Binder design review: invasion associated locus B family protein

Target sequence: MIFKSNFTTRAGLAALALSFAAAGAPSVASAQQAGGKPPQGWFKVCTKQEDNDVCIVQNLLTANNGQLVTAVGLITVSGKVNRKVMQVSVPSARMIPPGVQMQIDGGKGVKLDYAICMPDKCVAEAPLSDALIAQLKKGNEVVFTSVNFQRAPNPIKMSLEGFTGVFDGEPIEQSQLEERQRLLQEEMQKKAEDARKKLEEAQKAAKQQ

Starting minibinder sequence: MFSEEFNYYEKKLNKIAKENGFSEEKRIRIPPILLMLDDKELQILFDAVKSYPGGAKEGIERFFFSL

The predicted pose of the binder on its target:
Amino acid sequence: MIFKSNFTTRAGLAALALSFAAAGAPSVASAQQAGGKPPQGWFKVCTKQEDNDVCIVQNLLTANNGQLVTAVGLITVSGKVNRKVMQVSVPSARMIPPGVQMQIDGGKGVKLDYAICMPDKCVAEAPLSDALIAQLKKGNEVVFTSVNFQRAPNPIKMSLEGFTGVFDGEPIEQSQLEERQRLLQEEMQKKAEDARKKLEEAQKAAKQQ
Amino acid sequence: MFSEEFNYYEKKLNKIAKENGFSEEKRIRIPPILLMLDDKELQILFDAVKSYPGGAKEGIERFFFSL
Repeated sequence: MIFKSNFTTRAGLAALALSFAAAGAPSVASAQQAGGKPPQGWFKVCTKQEDNDVCIVQNLLTANNGQLVTAVGLITVSGKVNRKVMQVSVPSARMIPPGVQMQIDGGKGVKLDYAICMPDKCVAEAPLSDALIAQLKKGNEVVFTSVNFQRAPNPIKMSLEGFTGVFDGEPIEQSQLEERQRLLQEEMQKKAEDARKKLEEAQKAAKQQ
Repeated sequence: MFSEEFNYYEKKLNKIAKENGFSEEKRIRIPPILLMLDDKELQILFDAVKSYPGGAKEGIERFFFSL
């Protein structure tokens, strides 16, 4: 009952999982993975809006099952008006009052309050102070913890390797952004395939729990 | 993020906000939220603003300016 019902339900709900698998460049990603490294880490993109430059320094993370679960953006507006904000996205179905807790290297937390929830993700934000930027530049790892609808903490870890150079450096071009997005899709497909293999192995090895 | 859809919807939302008298200082708060959304989410948000009860001015204020 439990194995059949759970896996059949997951397989039935795998319209999403089949979408990930059917998006289907795992063979290309597999070949590239053997000798190459996926694009890692932080990147910076800028555009002009009226009299201001709008830049985002961003990093993206997928869960072990290949689902895109977290994006972090440090957004700066410079020019006639000036504004700095930090944003993080997490999956929807979160407890709202706790917001998202951010910790650098296990340090003092900063709370990001939810600004908007879309059907499949919520975005939380906080002011991006010079002190917070300095902490990010000194740090090794940042953790964003949301609280899911079952009231359990859901931590997501992200490396700060390369953050300083990206934050202080030149933005990438649109074509480079498009290539990063393609490589991210390939990584997500790879993780989804690996998650499927682990499930099949667990079924063979009997129930692990 | 700086997709063709982002440029399209940011321009339209900025125009609505400008036509309804919102200052540049307020309007610059629109791009950060949009930068975190994908193309489908951008369309959903735009439609929600346009169809907001009381009109698009109130939609802009509710979704981007939080009164």

Every structure and binding effect described here is a computational prediction, not a measurement.

Round 1. If you make F2I/I28K in the starting binder, predicted binding falls sharply. In the binder's N-terminal loop, Phe2 lies against target Val45, Cys46, Thr47 and Ile56, and the smaller Ile2 no longer reaches Ile56. In helix 2, Lys28 trades isoleucine's packing with target Val77 and Val81 for contact with Asn52. Both substitutions give up hydrophobic contact, so either could be responsible. The starting design remains the current lead.

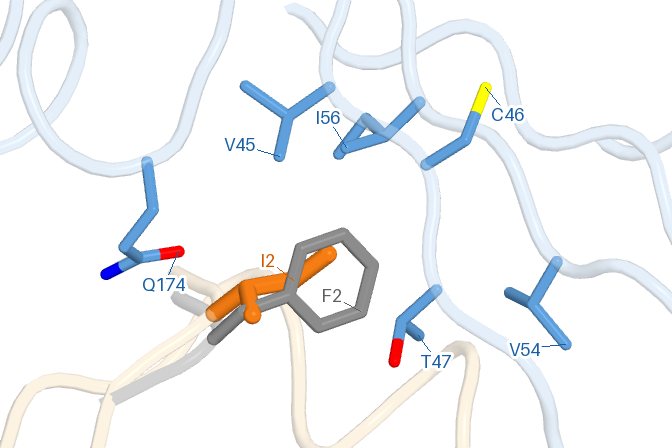
F2I beside target Val45, Cys46, Thr47 and Ile56, with the old side chain gray, the new one orange and target residues blue. The close-ups each come from a single predicted structure, whose polar contacts are dashed; the description keeps to bonds found in a majority of the models.

Round 2. The predicted interaction between the target and the F2N/I33N variant suffers badly. The variant cannot be placed reliably, so its contacts are unknown. Asparagine is a poor stand-in for the binder's Phe2 ring on a largely nonpolar patch, although replacing Ile33, which only grazes target Gln87 and Ile116, may also contribute.

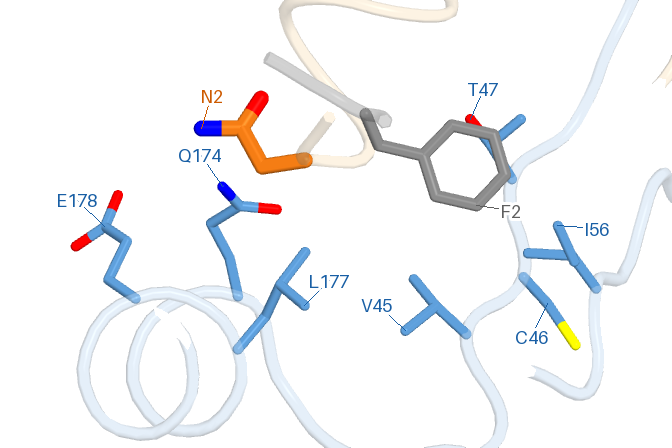
F2N laid onto the earlier design's pose, near target Val45, Cys46, Thr47 and Ile56.

Round 3. With E24A/E25D, the picture is one of much worse predicted binding, and no dependable pose emerges. In the current lead, helix 2's Glu24 hydrogen-bonds to target Asn52 and pairs with Lys80, despite the acidic Glu50 and Asp51 nearby. Alanine can form neither bond, which may explain the drop. Shortening binder Glu25, which brushes target Val81, could matter too.

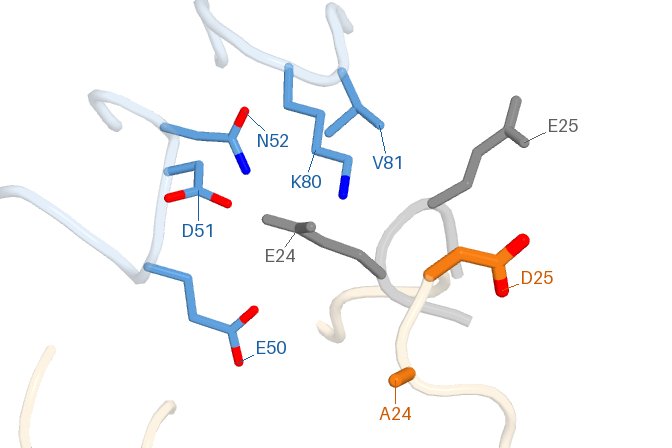
E24A/E25D laid onto the earlier design's pose, near target Glu50, Asp51, Asn52, Lys80 and Val81.

Round 4. What N14H/E41I does to this binder is lower its predicted affinity steeply. Before the change, Asn14 in helix 1 hydrogen-bonds to target Glu50, while Glu41 in helix 3 rests on target Met118 and forms a salt bridge with Lys121. The variant's placement is uncertain, but isoleucine cannot keep that charge pair, making its loss a plausible cause.

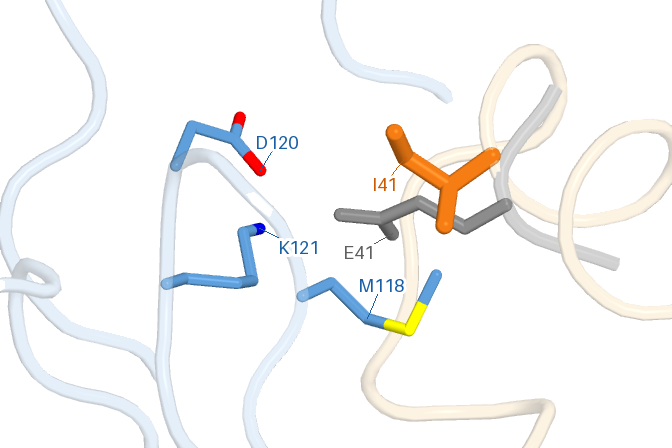
E41I with target Met118, Asp120 and Lys121.

Round 5. Swapping in I33L/F63I is expected to leave an about equally good binder. Leu33 packs against target Ile116 and Val123, where isoleucine made only glancing contact with the target. Meanwhile, helix 4 loses Phe63's light touch on target Ile116, and binder Leu45 slips off the same residue. The gains and losses may cancel, and the pair is not kept.

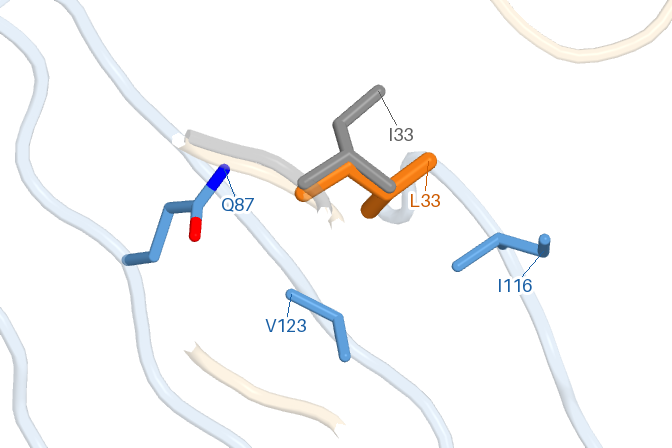
I33L with target Gln87, Ile116 and Val123.

Round 6. For N7Y/L67F, the computed call is improved binding relative to the current lead. Neither original residue holds a steady target contact. Tyr7 in helix 1 now packs against and hydrogen-bonds to target Thr47, and the C-terminal Phe67 meets target Ala115 and Glu125. The larger aromatic side chains appear to extend the interface, though their contributions are not separated. This variant becomes the current lead.

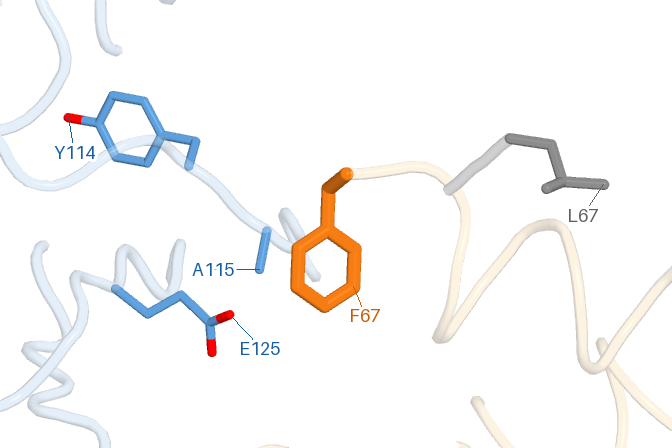
L67F with the old binder laid onto the new pose, near target Tyr114, Ala115 and Glu125.

Round 7. If you make R29F/F63S, predicted binding goes down. In helix 2, Phe29 keeps arginine's packing against target Arg83 and removes a close approach of like charges, which ought to help. Ser63 loses only a faint contact with target Ile116. The contacts do not explain the decline, though losing Phe63 might disturb the binder's own packing.

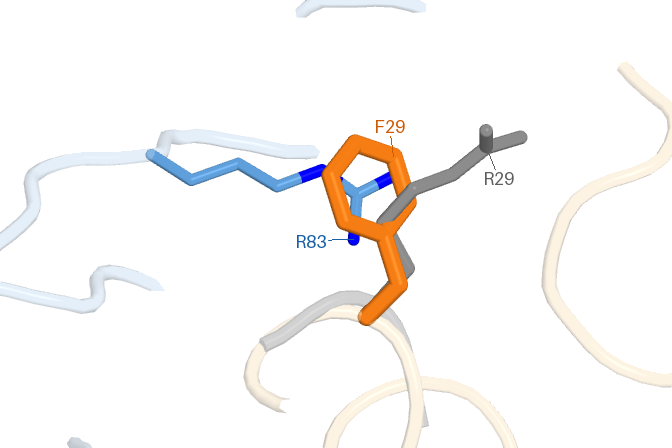
R29F beside target Arg83.

Round 8. The modelled interaction between the target and the E25I/L45M variant suffers heavily, with no trustworthy pose to inspect. In the current lead, Glu25 skims target Val81, and Leu45 in helix 3 sits against target Ile116. That leucine contact disappears without a net cost in round 5, which casts some suspicion on removing the acid at binder position 25, but the cause is unresolved.

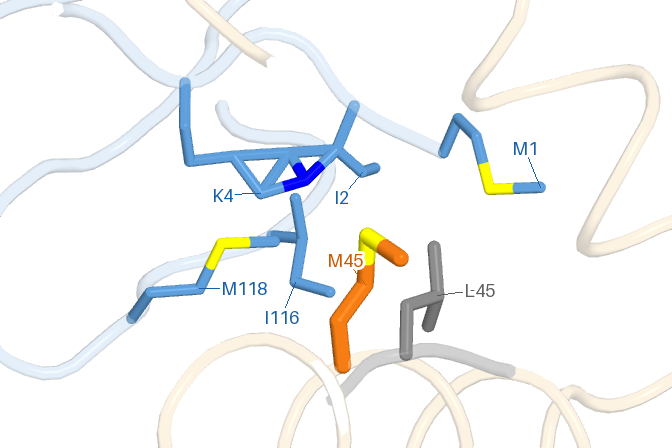
L45M with target Met1, Ile2, Lys4, Ile116 and Met118.

Round 9. With P32L/D38N, the picture is one of better predicted binding. In helix 2, Pro32 contacts target Ile75 and Val85. Leu32 keeps the Ile75 contact and adds a backbone hydrogen bond to target Gln87, perhaps because removing proline frees the local backbone. Binder Glu24 also settles against target Glu50 and Asp51. Binder loop residue 38 only grazes target Lys121 before and after, so P32L seems the likelier contributor. Both substitutions join the current lead.

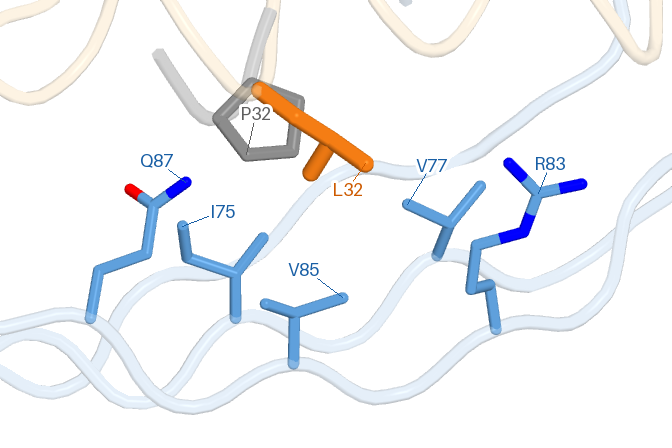
P32L with target Ile75, Val77, Arg83, Val85 and Gln87.

Round 10. What N38D/K40E does is keep predicted affinity about level. The restored Asp38 remains at the fringe of target Lys121, and Glu40 in helix 3 just reaches target Arg10, where lysine had no lasting contact. Reversing the change at position 38 without an evident cost supports P32L as the source of the previous gain. The current lead stands.

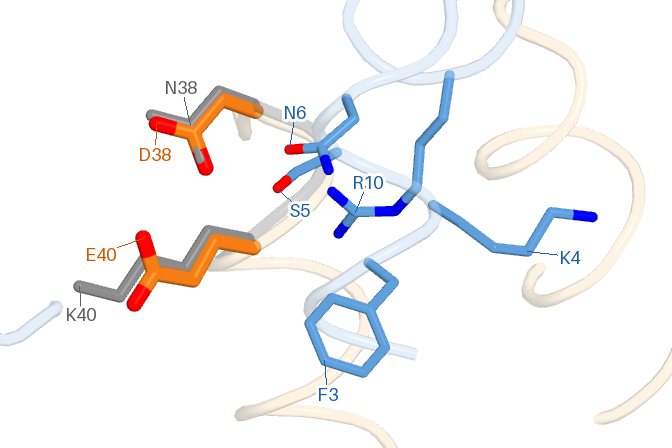
N38D/K40E with target Phe3, Lys4, Ser5, Asn6 and Arg10.

Round 11. Swapping in Y7K/L32V is predicted to leave a binder of similar strength. Val32 preserves leucine's packing with target Ile75 and the backbone bond to Gln87. Lys7 gives up tyrosine's hold on target Thr47, while binder Lys18 gains a salt bridge to target Glu50. Tyr7 thus looks dispensable, unless gains elsewhere mask its loss. Neither substitution is carried forward.

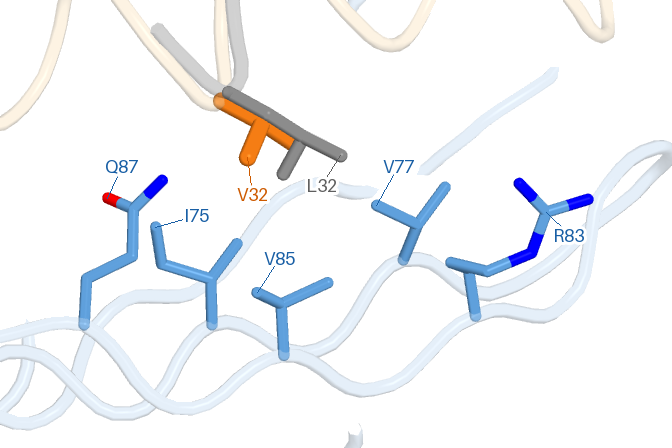
L32V with target Ile75, Val85 and Gln87.

Round 12. For R29K/K40E, the computed call is essentially unchanged binding. In the current lead, Arg29 now forms a salt bridge with target Glu125, and Lys29 retains it, suggesting that either positive side chain serves. Binder position 40 has no persistent target contact as lysine or glutamate. The current lead is retained.

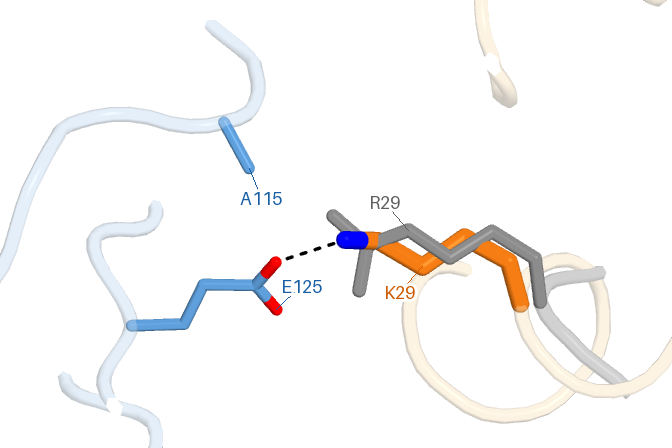
R29K with target Ala115 and Glu125.

Round 13. If you make E10D/E41D, predicted binding stays roughly where it is. Asp10 in helix 1 keeps glutamate's hydrogen bond to target Gln49. Asp41 still meets target Met118 and pairs with Lys121, although it sits near the target's negative Asp120. Shorter acids seem adequate at both sites, and binder Asn14 loses its bond to target Glu50 without a net penalty. The pair is not adopted.

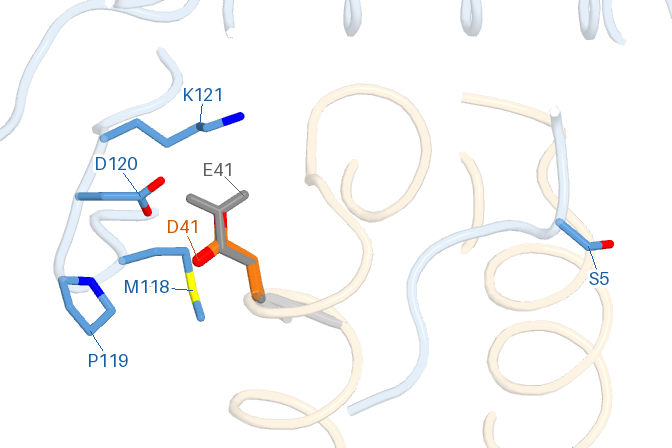
E41D with target Met118, Pro119, Asp120 and Lys121.

Round 14. The predicted interaction between the target and the L32H/D39E variant suffers. His32 keeps leucine's contacts and also reaches target Val77, Arg83 and Val85, while Glu39 in helix 3 picks up a marginal contact with target Thr9. Broader contact need not help: a polar ring may suit this mostly hydrophobic patch poorly. Binder Met1 also leaves target Val45, Ile56 and Gln58, another possible cost.

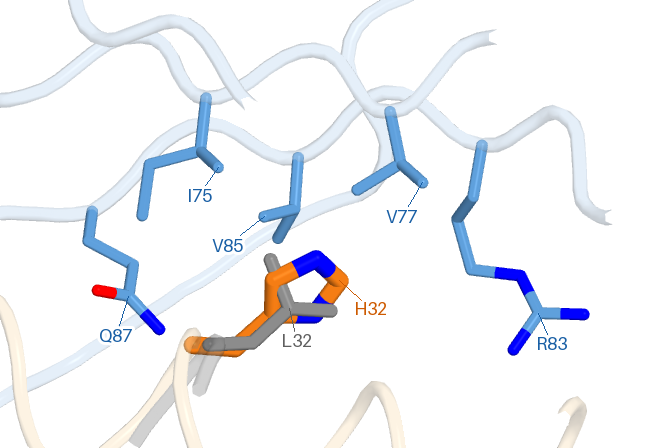
L32H with target Ile75, Val77, Arg83, Val85 and Gln87.

Round 15. With L32S/I44V, the picture is one of worse predicted binding. Ser32 keeps the backbone bond to target Gln87 but loses Ile75, whereas Val44 in helix 3 maintains isoleucine's contact with target Met118. Binder Ile28 and Ile33 also come away from target Val81 and Ile116, respectively. The backbone bond alone seems insufficient without a nonpolar side chain at position 32.

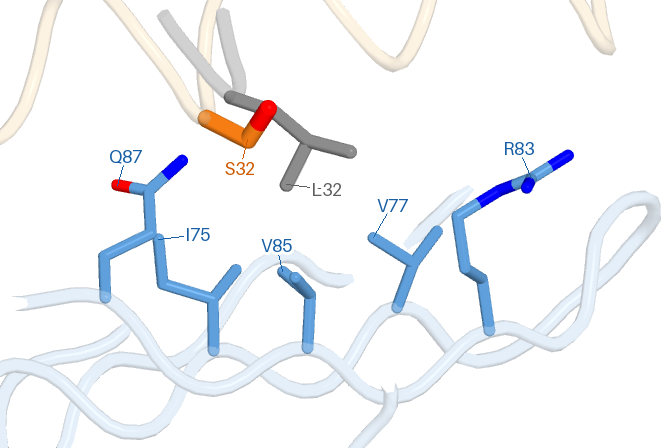
L32S with target Ile75, Val85 and Gln87.

Round 16. What F2T/M36T does is lower predicted affinity greatly. Thr2 gains a hydrogen bond to target Gln174 but loses phenylalanine's packing with Cys46 and Ile56. In helix 2, Thr36 still touches target Gln87 and Val123 but falls short of Ala71 and Val88, which methionine reaches. Threonine probably underfills one or both sites, and the new polar contact does not compensate.

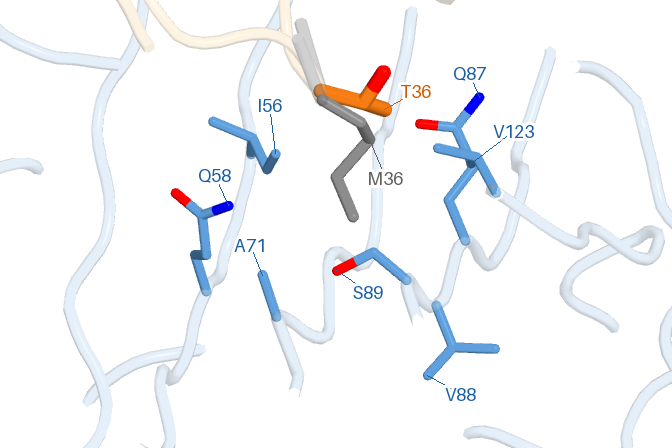
M36T with target Ala71, Gln87, Val88 and Val123.

Round 17. Swapping in E25L/R29I is expected to leave a far weaker binder. In the current lead, Glu25 pairs with target Arg83, and binder Arg29 pairs with target Glu125. Leu25 still rests on target Val81 and Ile29 lies against target Arg83, but both salt bridges vanish. Nonpolar contact appears unable to replace complementary charge on this part of the target.

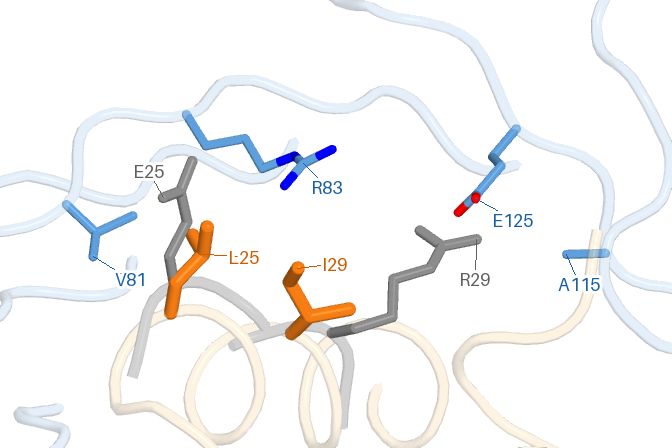
E25L/R29I with target Val81, Arg83, Ala115 and Glu125.

The best design overall comes from round 9 and carries N7Y/P32L/D38N/L67F. It is predicted to bind better than the starting design, with a confidently modelled interface.

Final sequence: MFSEEFYYYEKKLNKIAKENGFSEEKRIRIPLILLMLNDKELQILFDAVKSYPGGAKEGIERFFFSF

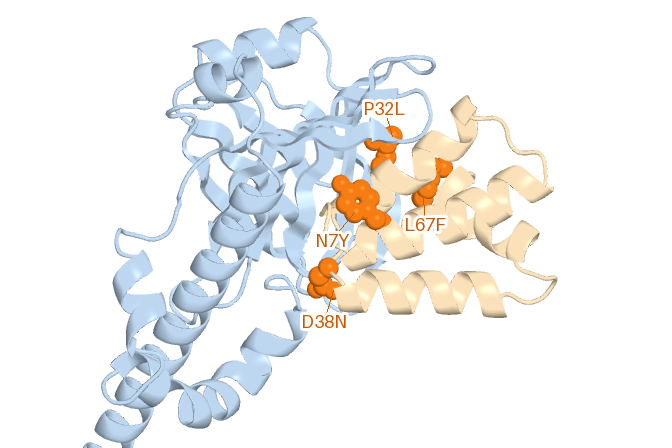
The whole final complex, with the target pale blue, the binder pale orange and the side chains that differ from the start as orange spheres.

The predictions favor a binder that covers the target's strands with substantial hydrophobic side chains. Binder Met1 and Phe2 cover the patch around target Val45 and Ile56, binder Ile28 meets target Val77 and Val81, and binder Met36 reaches target Ala71, Val88 and Val123. Binder position 32 fares best as leucine or valine, combining packing against target Ile75 with a backbone bond to Gln87. Aromatics at binder positions 7 and 67 help as a pair, although Tyr7 appears replaceable and Phe67 is not among the steady contacts in the final model.

Around these patches, the predictions favor matched charges: binder Glu25 opposite target Arg83, arginine or lysine at binder position 29 opposite target Glu125, and either acid at binder position 41 opposite target Lys121. Binder Glu24, with its hydrogen bonds to target Asp51 and Asn52, also looks worth keeping. The predictions disfavor smaller side chains at binder positions 2 and 36, polar ones at 28 and 32, and nonpolar replacements at 24, 25, 29 and 41. Because every round pairs its substitutions, each of these single-position preferences remains an inference.